# Mutating an antibody Fv against CbpM

The target was the chaperone modulatory protein CbpM from Halioglobus sp.

Target sequence: MIQVTVAEFCEREGVDDELVLTLVELEIARPIAGADVREWVFDATGAHWLEKALRLQRELELEWEAVGILVDLMRQRESLRRENAALRQRLQRFLAD

Starting Fv, numbered sequentially along each chain: VH: QVQLQQPGAELVKPGASVRLSCKASGYIFIILAIYWVRQRPGQGLQSIGGIIIYKDRTNFNERFKTKATLTVDKSSSIAYLQLNSLTSEDSAVYYCTRYSRGSNGEPRDYWGQGTLVTVSA VL: DIQMTQTTSSLSASLGDRVTISCRASQDISKNVNWYQQKPDGTVKLLIYYASRLLSGVSSRFSGSGSGTDYSLTIKNLEQEDIATYFCQQYPIPKMTFGGGTKLEIK

Computed backbone of the complex, before any changes:
């Protein structure tokens, strides 16, 4: 499993740990281990959303709270799309008979 | 320009309820939380709680969980603090405030002017 | 709730002095501490965020430090305009709490 520490993420992205704390407070990602921000570790999913949040902020120049809302909506849309696809696949099986 | 407009004063009787308003302008209302803080005469700041508007989620400091209710009217961009069962201990200035992390990572805070609530028989 | 404690409720100092105001959190808050100034007219403004970062436009005479549970605000070269009450605050999400405040007076 690929895991990313706060130190690795900050060095790679050119940000400090205060920003990572902010992103966690906005529920953009959840650490899987660590007692405080300097010790936090993220799995691949957490790291993905941290990176995406940074790109969204840089490209759209949004306030971080707005990035948090956007991420939440993107996740909801992805979840609904998967649910819809699964329901359609089940319907297709019934109709094929 | 960001503004948080509050009425100047409210006079209420013990045992009554009051609903304080905070009209926000100059930004998109649902994006940022509104927090409420009171200051009794000669005392420090006491946080009451806040409302995360787009989630309809309220958080209260423990001593205010049964005293206060936080609501919003999204269409008119007004946040409300309702206080119940008022006593003289509730006489204070009540502030609404908005806090954001800003796009550059530097926070911005804005405070309303406060509403003076006086509870007297 | 996290308790923020400022044990010194008032402080007197002379112009030009250096003063330090202390604040203790009831648990580790990972530097998520703001410092506010409330002028005698009631106006409140943010000075320091993330324990030690100075807001743009705030005098470099102010500085903050600390980690874990113990934090402080230092004011050097006190000026008359520094007459105010200073609050530490544990920054929100989900809740915010203030210290009791330290009133600074100039002798």
């Amino acid at each position: 499993m690929i895991q990313v520490t706060v130190a690795e993420f900050c060095e790679r992205e050119g940000v400090d740990d205060e920003l990572v704390l902010t992103l966690v407070e906005l529920e953009i990602a959840r650490p899987i281990a660590g007692a405080d921000v300097r010790e936090w570790v993220f799995d691949a999913t957490g790291a993905h959303w941290l990176e995406k949040a940074l790109r969204l902020q840089r490209e759209l120049e949004l306030e971080w709270e707005a990035v948090g809302i956007l991420v939440d909506l993107m996740r909801q849309r992805e979840s609904l799309r998967r649910e819809n696809a699964a329901l359609r696949q089940r319907l297709q099986r019934f109709l094929a008979d | 320009q960001v503004q948080l407009q509050q009425p100047g004063a409210e006079l209420v009787k013990p045992g009554a309820s009051v609903r304080l308003s905070c009209k926000a302008s100059g930004y998109i209302f649902i994006i940022l939380a509104i927090y409420w803080v009171r200051q009794r005469p000669g005392q420090g700041l006491q946080s009451i709680g806040g409302i995360i508007i787009y989630k309809d989620r309220t958080n209260f400091n423990e001593r205010f969980k049964t005293k206060a209710t936080l609501t919003v009217d999204k269409s008119s961009s007004i946040a409300y603090l309702q206080l119940n069962s008022l006593t003289s201990e509730d006489s204070a200035v009540y502030y609404c405030t908005r806090y954001s992390r800003g796009s550059n990572g530097e926070p911005r805070d804005y405070w309303g002017q406060g509403t003076l609530v006086t509870v007297s028989a | 709730d996290i308790q923020m404690t400022q044990t010194t409720s008032s402080l007197s100092a002379s112009l030009g002095d250096r003063v330090t105001i202390s604040c203790r959190a009831s648990q580790d808050i990972s530097k998520n501490v703001n410092w506010y100034q409330q002028k005698p007219d009631g106006t409140v403004k943010l000075l320091i965020y993330y324990a030690s970062r100075l807001l743009s436009g705030v005098s470099s005479r102010f500085s903050g430090s600390g980690s874990g549970t113990d934090y402080s605000l230092t004011i050097k070269n006190l000026e008359q305009e520094d007459i105010a009450t200073y609050f530490c605050q544990q920054y929100p999400i989900p809740k915010m709490t203030f210290g009791g405040g330290t009133k600074l007076e100039i002798k």

All structures and binding outcomes here were computed, not measured.

## Step 1: VH Gly102→Asp / VL Tyr91→Phe / VL Pro92→Asn

VH Gly102 in CDR-H3 grazed target Glu63, Trp64 and Glu65, and both CDR-L3 residues brushed target Glu25. The predicted effect on binding was neutral, so the starting design remained the parent. VH Asp102 skimmed only target Trp64, and the new VL residues stayed marginal to Glu25, suggesting that little was gained or lost.

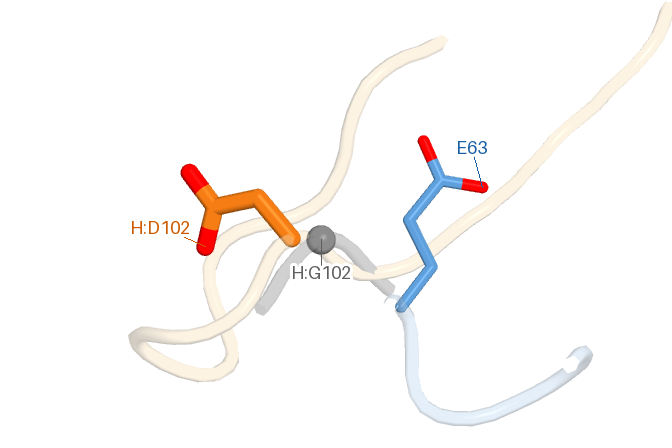
VH Gly102→Asp near target Glu63, with the old side chain in gray, the new one in orange and the target in blue. Only one of the repeated predictions is pictured each time, with dashes for its possible hydrogen bonds; only those that persist from model to model count as bonds in the text.

## Step 2: VH Arg57→Lys / VH Ser100→His / VL Arg53→His

VH Arg57 in CDR-H2 formed a salt bridge with target Glu27, as VL Arg53 in CDR-L2 did with target Asp16 and Glu18. VH Ser100 in CDR-H3 grazed target Glu63 and Glu65. Predicted affinity sank below the parent's, and no reliable pose emerged. A mostly uncharged histidine would pair poorly with the acids around VL 53, though any of the three mutations could have contributed.

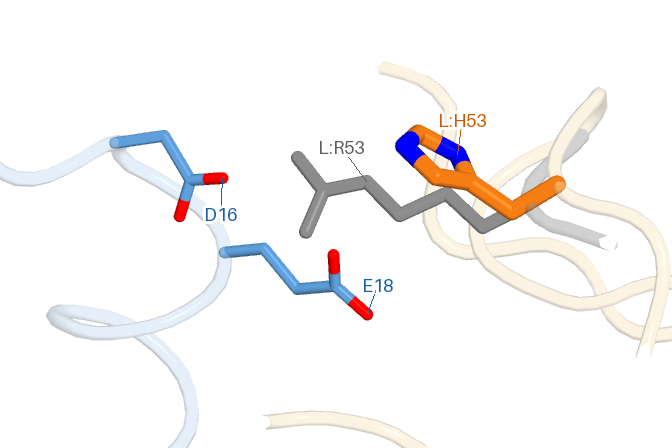
VL Arg53→His with target Asp16 and Glu18.

## Step 3: VH Ser100→Asn / VH Gly102→Pro / VL Ser30→Val / VL Arg53→Ser

Both VH residues lay loosely against the target's Glu63–Glu65 stretch. VL Ser30 in CDR-L1 brushed target Leu21, Asp36 and Val37, while VL Arg53 held its salt bridges. The modelled grip loosened greatly, leaving the placement uncertain. Losing the charge and stiffening CDR-H3 with proline were both plausible causes.

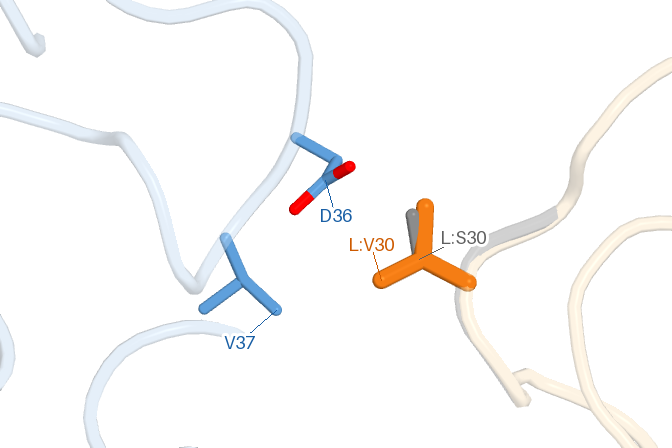
VL Ser30→Val with target Asp36 and Val37, the variant laid onto the parent's pose.

## Step 4: VH Ile30→Leu

VH Ile30 in CDR-H1 made only glancing contact with target Ile69. The predicted change in binding was a decrease, and the parent was kept. The variant could not be placed with confidence, and so faint a contact did not explain the loss.

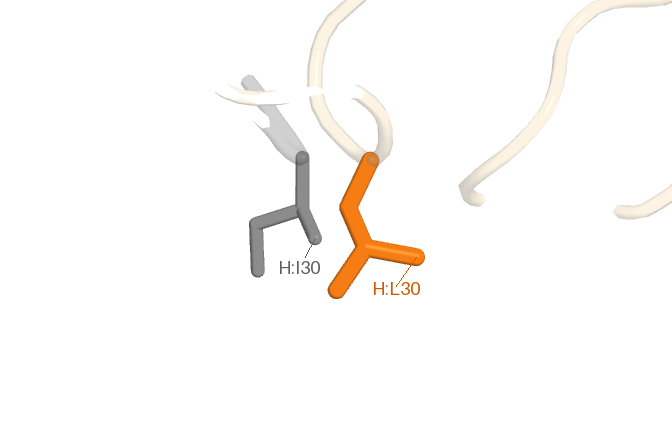
VH Ile30→Leu, with no target residue close enough to be drawn.

## Step 5: VH Ser100→Pro

VH Ser100 sat at the fringe of target Glu63 and Glu65. Proline counted as a predicted downgrade and gave no dependable pose. Its ring removes the backbone NH and restricts the chain, which may have distorted CDR-H3 next to VH Arg101.

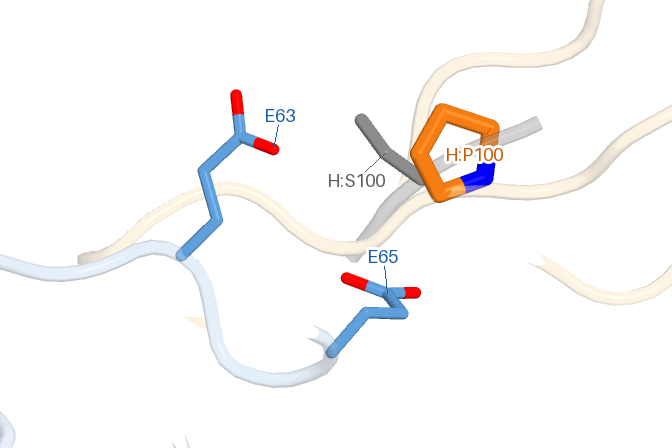
VH Ser100→Pro with target Glu63 and Glu65.

## Step 6: VH Ser100→Asn / VH Ser103→Asn / VL Tyr50→Lys

Besides the light contacts of VH Ser100, VH Ser103 made a backbone hydrogen bond to target Gln57. VL Tyr50 in CDR-L2 hydrogen-bonded to target Asp17 and rested on Glu18. The computed effect on binding was a reduction, with the pose unresolved. Lysine matched the local acids in charge but may not have replaced the ring's packing; the asparagines could also have been responsible.

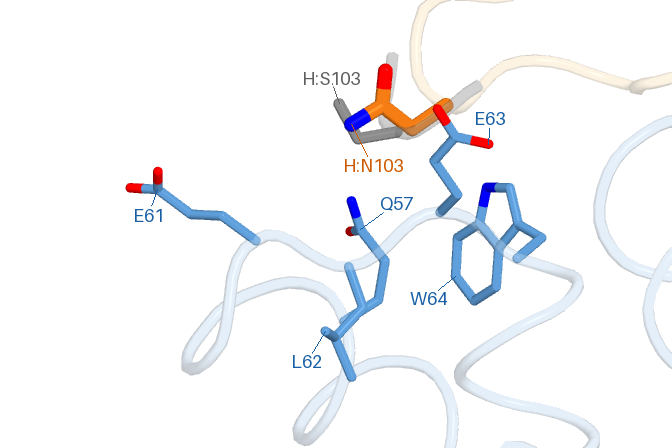
VH Ser103→Asn with target Gln57 and Glu61 through Trp64.

## Step 7: VH Gly102→Tyr

VH Gly102 lay lightly along target Glu63, Trp64 and Glu65. The variant's expected affinity fell below the parent's, and no convincing complex was obtained. Since aspartate had been tolerated here in step 1, the aromatic ring may simply have been too bulky.

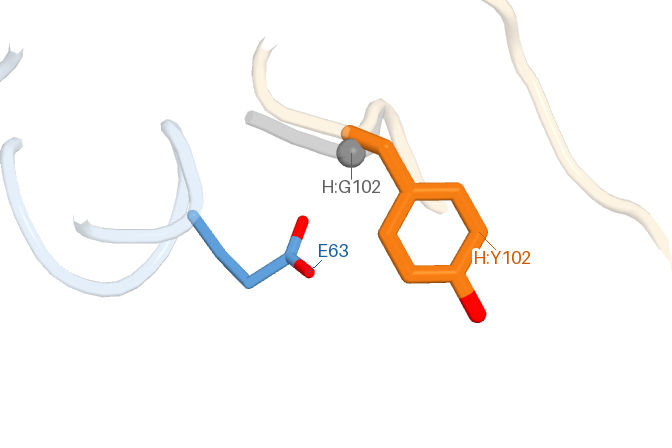
VH Gly102→Tyr near target Glu63.

## Step 8: VH Ser103→Lys

VH Ser103, in CDR-H3, reached target Gln57 through a backbone hydrogen bond. Lysine left the predicted grip as it was, and the parent stayed. The new side chain lay against target Glu63 without forming a salt bridge, apparently trading one modest contact for another.

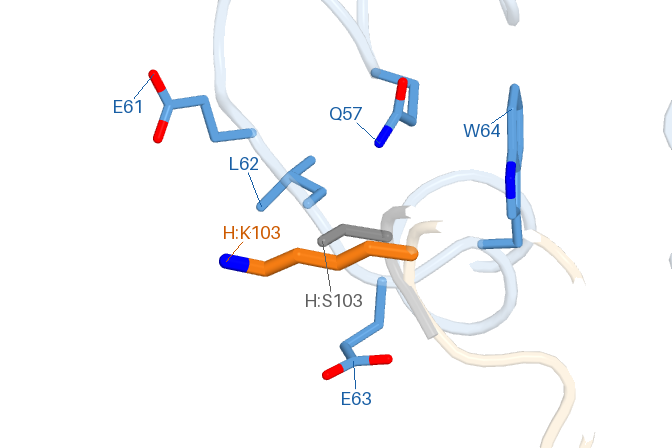
VH Ser103→Lys with target Gln57 and Glu61 through Trp64.

## Step 9: VH Ser100→Glu

VH Ser100 had only skirted target Glu63 and Glu65. No real change in binding was predicted, and the mutation was not kept. VH Glu100 packed against target Glu65 in a shifted pose, where VH Lys55 paired with target Asp72 and VL Lys31 with target Asp36. These gains seemed to offset the loss of the VH Arg57 salt bridge and of CDR-H1 packing on Glu65.

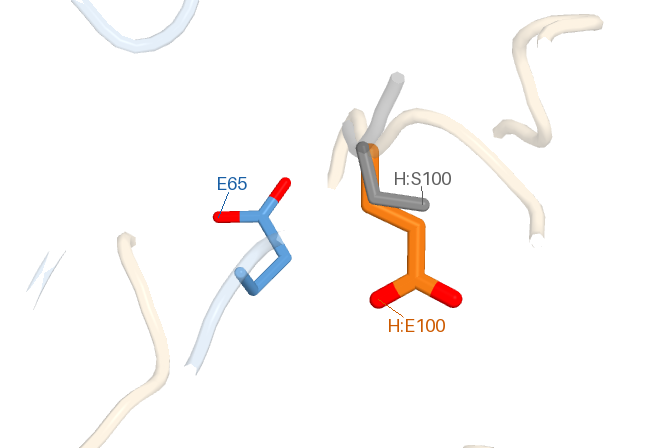
VH Ser100→Glu with target Glu65, the parent laid onto the new pose.

## Step 10: VH Tyr54→Arg

VH Tyr54 in CDR-H2 rested on target Ile69. Arginine was a neutral mutation for predicted binding, so tyrosine stayed. VH Arg54 formed a salt bridge with target Asp72, hydrogen-bonded to the Leu26 backbone and packed against Gly68, while VH Lys55 moved its salt bridge from target Glu27 to Asp72. The polar gains probably just balanced the lost hydrophobic contact.

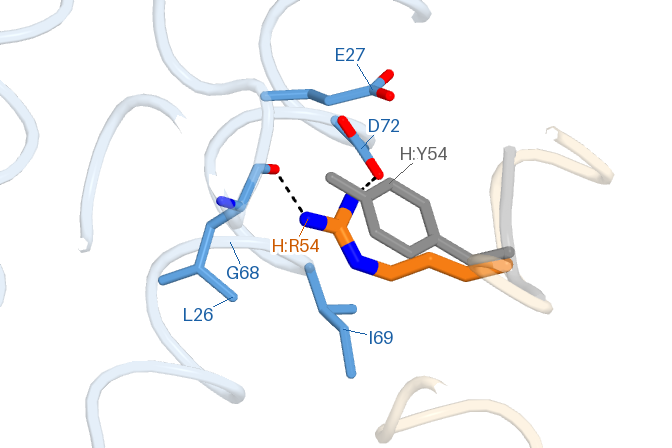
VH Tyr54→Arg with target Leu26, Glu27, Gly68, Ile69 and Asp72, the parent laid onto the new pose.

## Step 11: VH Arg101→Asn

VH Arg101 in CDR-H3 packed against target Thr22 and Glu65, with a hydrogen bond to the former and a backbone hydrogen bond to the latter. The modelled effect on binding was a reduction, and no pose could be trusted. Asparagine can hydrogen-bond, but probably lacked the reach and charge for this acidic site.

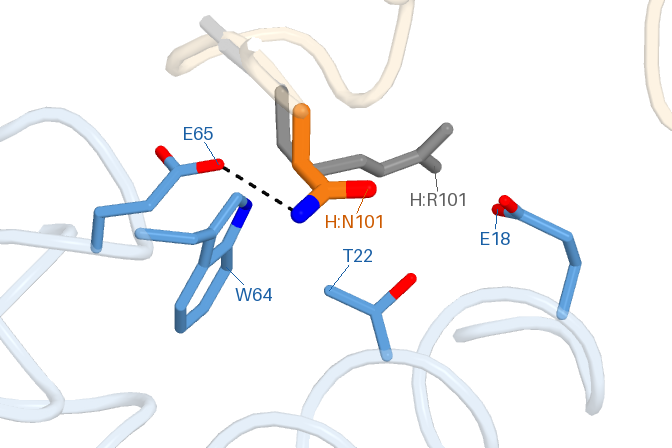
VH Arg101→Asn with target Glu18, Thr22, Trp64 and Glu65.

## Step 12: VH Arg101→Leu

The same arginine, spanning target Thr22 and Glu65, was given a hydrophobic replacement. Predicted affinity dropped below the parent's, again without a settled pose. Together with step 11, this suggested that neither polarity nor packing alone could stand in for a long, positively charged side chain.

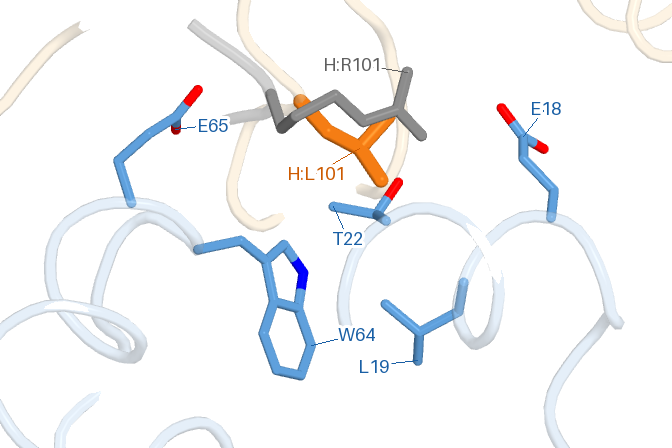
VH Arg101→Leu with target Glu18, Leu19, Thr22, Trp64 and Glu65.

## Step 13: VH Tyr54→His / VH Arg101→Val / VH Ser103→Ala / VL Arg53→Pro

The three VH residues engaged target Ile69, Thr22 with Glu65, and Gln57, respectively, and VL Arg53 paired with target Asp16 and Glu18. The computed grip loosened sharply, and the Fv found no clear placement. Removing two arginines from an acidic interface was a likely cause, although individual shares could not be separated.

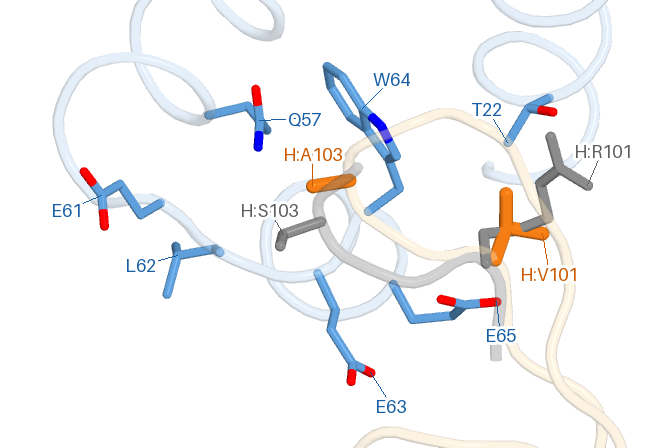
VH Arg101→Val and VH Ser103→Ala with target Thr22, Gln57 and Glu61 through Glu65.

## Step 14: VH Arg108→Tyr

VH Arg108 in CDR-H3 had no lasting contact with the target. The predicted change in binding was an increase, and this variant became the parent. VH Tyr108 hydrogen-bonded to target Glu63. VH Ser100 also gained a hydrogen bond to target Glu65, and VH Gly102 made a backbone-to-backbone bond with target Trp64. The stiffer tyrosine probably helped seat the whole loop along this stretch.

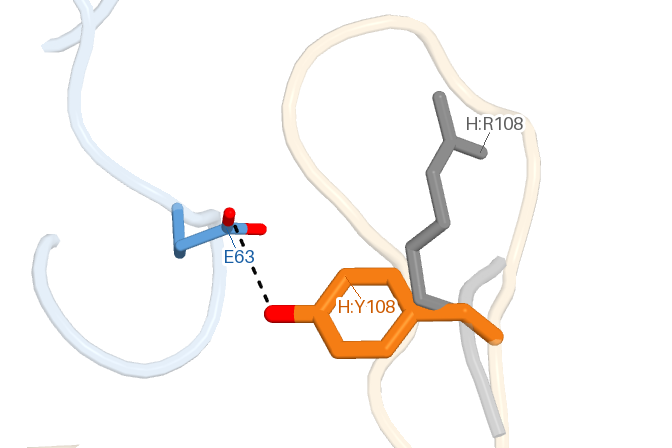
VH Arg108→Tyr with target Glu63.

## Step 15: VH Leu32→Asn / VL Asn32→Met / VL Ile93→Pro

VH Leu32 in CDR-H1 packed against target Glu65. VL Asn32 in CDR-L1 touched target Leu21 and hydrogen-bonded to Glu25, which VL Ile93 in CDR-L3 now only grazed. The set was a predicted upgrade and was carried forward.

In a shifted pose, VL Met32 packed against target Glu25, VH Asn32 merely brushed Glu65 and VL Pro93 made no steady contact. VH Tyr54 and VH Lys55 bonded to target Asp72, while the salt bridges to Glu27 were lost. The gain may have come from this overall reseating, and no single mutation could be credited.

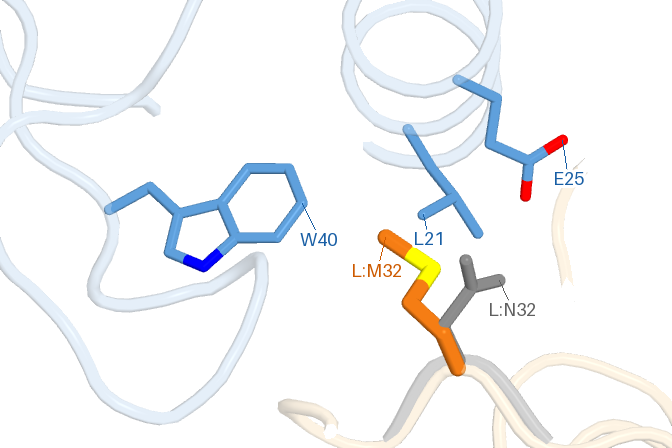
VL Asn32→Met with target Leu21, Glu25 and Trp40, the previous parent laid onto the new pose.

## Step 16: VH Asp56→Gly / VH Ser100→Glu / VH Gly102→Tyr

VH Asp56 in CDR-H2 had no regular partner. VH Ser100 hydrogen-bonded to target Glu65, and the VH Gly102 backbone bonded to target Trp64 and Glu65. The predicted effect on binding was a large reduction, with no credible pose. Tyrosine, already unfavorable in step 7, may have crowded the loop, and the once tolerated glutamate may now have been repelled by Glu65.

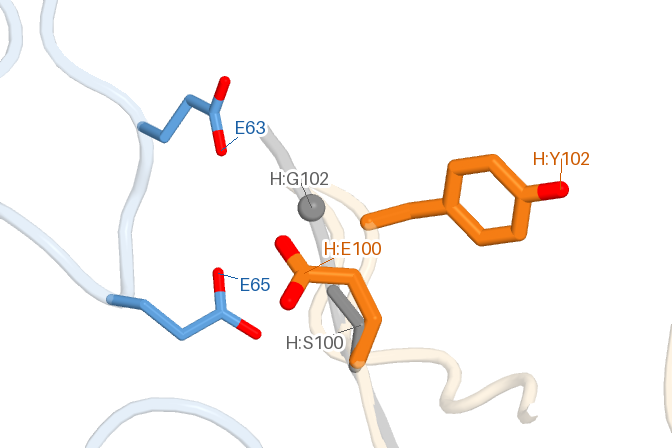
VH Gly102→Tyr and VH Ser100→Glu with target Glu63 and Glu65, the variant laid onto the parent's pose.

## Step 17: VH Ile30→Leu / VH Ser100→Gly / VL Asp28→Ser / VL Lys95→Pro

VH Ile30 brushed target Ile69, and VH Ser100 hydrogen-bonded to target Glu65. Neither VL Asp28 in CDR-L1 nor VL Lys95 in CDR-L3 had a steady contact. Expected affinity rose above the parent's, and all four mutations were kept.

The new residues touched the target faintly or not at all, but the pose moved. VH Ile31 gained packing on target Glu63 and Ala66, and VH Asn32 hydrogen-bonded to Glu63, while the salt bridges to target Asp72 and Asp36 lapsed. The benefit was probably indirect. VH Ile30→Leu had been unfavorable alone in step 4, so either its effect depended on context or the others outweighed it.

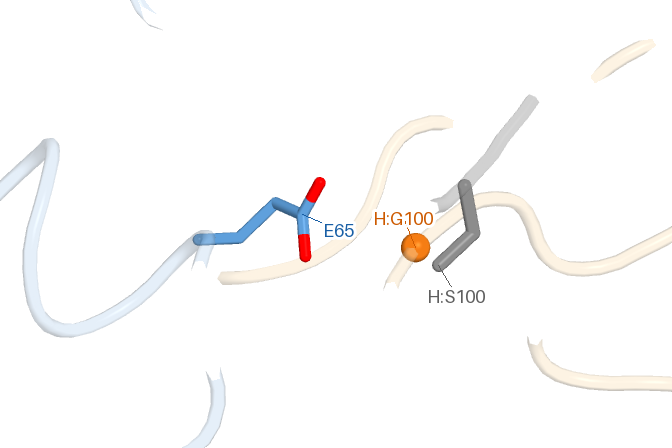
VH Ser100→Gly with target Glu65.

## Step 18: VH Tyr54→Asn / VH Gly105→Lys / VH Tyr108→Arg / VL Tyr50→Leu

VH Tyr54 packed on target Ile69 and Asp72, and VH Tyr108 on target Glu63, each hydrogen-bonding to its acid. VL Tyr50 covered target Glu18 and Leu21, and VH Gly105 in CDR-H3 grazed target Trp64. The modelled grip loosened greatly, and the pose became indeterminate. Removing three packed rings, including the one gained in step 14, probably cost too much contact.

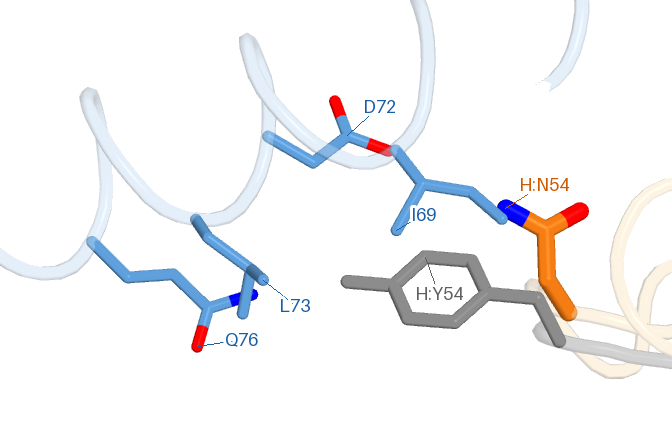
VH Tyr54→Asn with target Ile69, Asp72, Leu73 and Gln76.

## The final design and what CbpM asks of a binder

The step 17 variant was the best overall. It was predicted to bind far better than the starting Fv, with moderate confidence in its interface.

Final sequence: VH: QVQLQQPGAELVKPGASVRLSCKASGYIFLINAIYWVRQRPGQGLQSIGGIIIYKDRTNFNERFKTKATLTVDKSSSIAYLQLNSLTSEDSAVYYCTRYGRGSNGEPYDYWGQGTLVTVSA VL: DIQMTQTTSSLSASLGDRVTISCRASQSISKMVNWYQQKPDGTVKLLIYYASRLLSGVSSRFSGSGSGTDYSLTIKNLEQEDIATYFCQQYPPPPMTFGGGTKLEIK

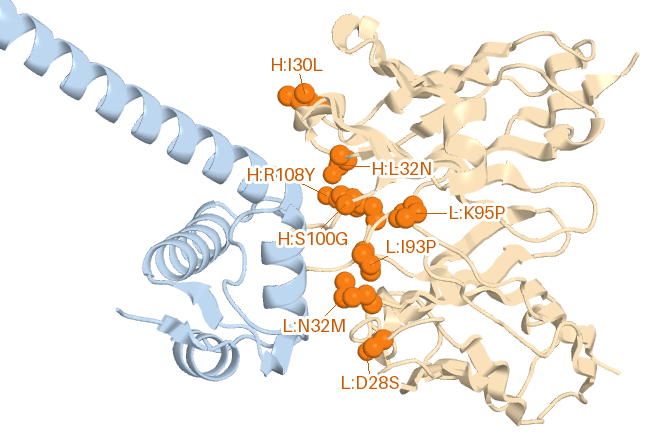
The whole final complex, with the target in pale blue, the Fv in pale orange and side chains that differ from the start as orange spheres.

The predictions favored long, basic side chains placed against this acidic surface. The best supported was VH Arg101, which in the final model paired with target Glu18, hydrogen-bonded to Thr22 and bonded through its backbone to Trp64 and Glu65. VL Arg53 met target Asp16 and Glu18, VH Arg98 met Glu63, and VH Lys55 and VH Arg57 again met Glu27.

They also favored tyrosines that both packed and hydrogen-bonded: VH Tyr108 on target Glu63, VH Tyr54 on Asp72 and Ile69, and VH Tyr99 on Glu25. Hydrophobic cover came from VH Ile31 over target Ala66 and Ile69, and from VL Met32 and VL Tyr50 over target Leu21. Glycines at VH 100 and 102 suited the close approach to the target's Glu63–Glu65 stretch.

The predictions argued against replacing VH Arg101, or placing proline at VH 100 or tyrosine at VH 102. Replacing VL Arg53 or VL Tyr50 also looked risky, though neither was tested alone. Extra positive charge was not enough in itself: it brought no predicted gain at VH 54 or 103, and tyrosine outperformed arginine at VH 108.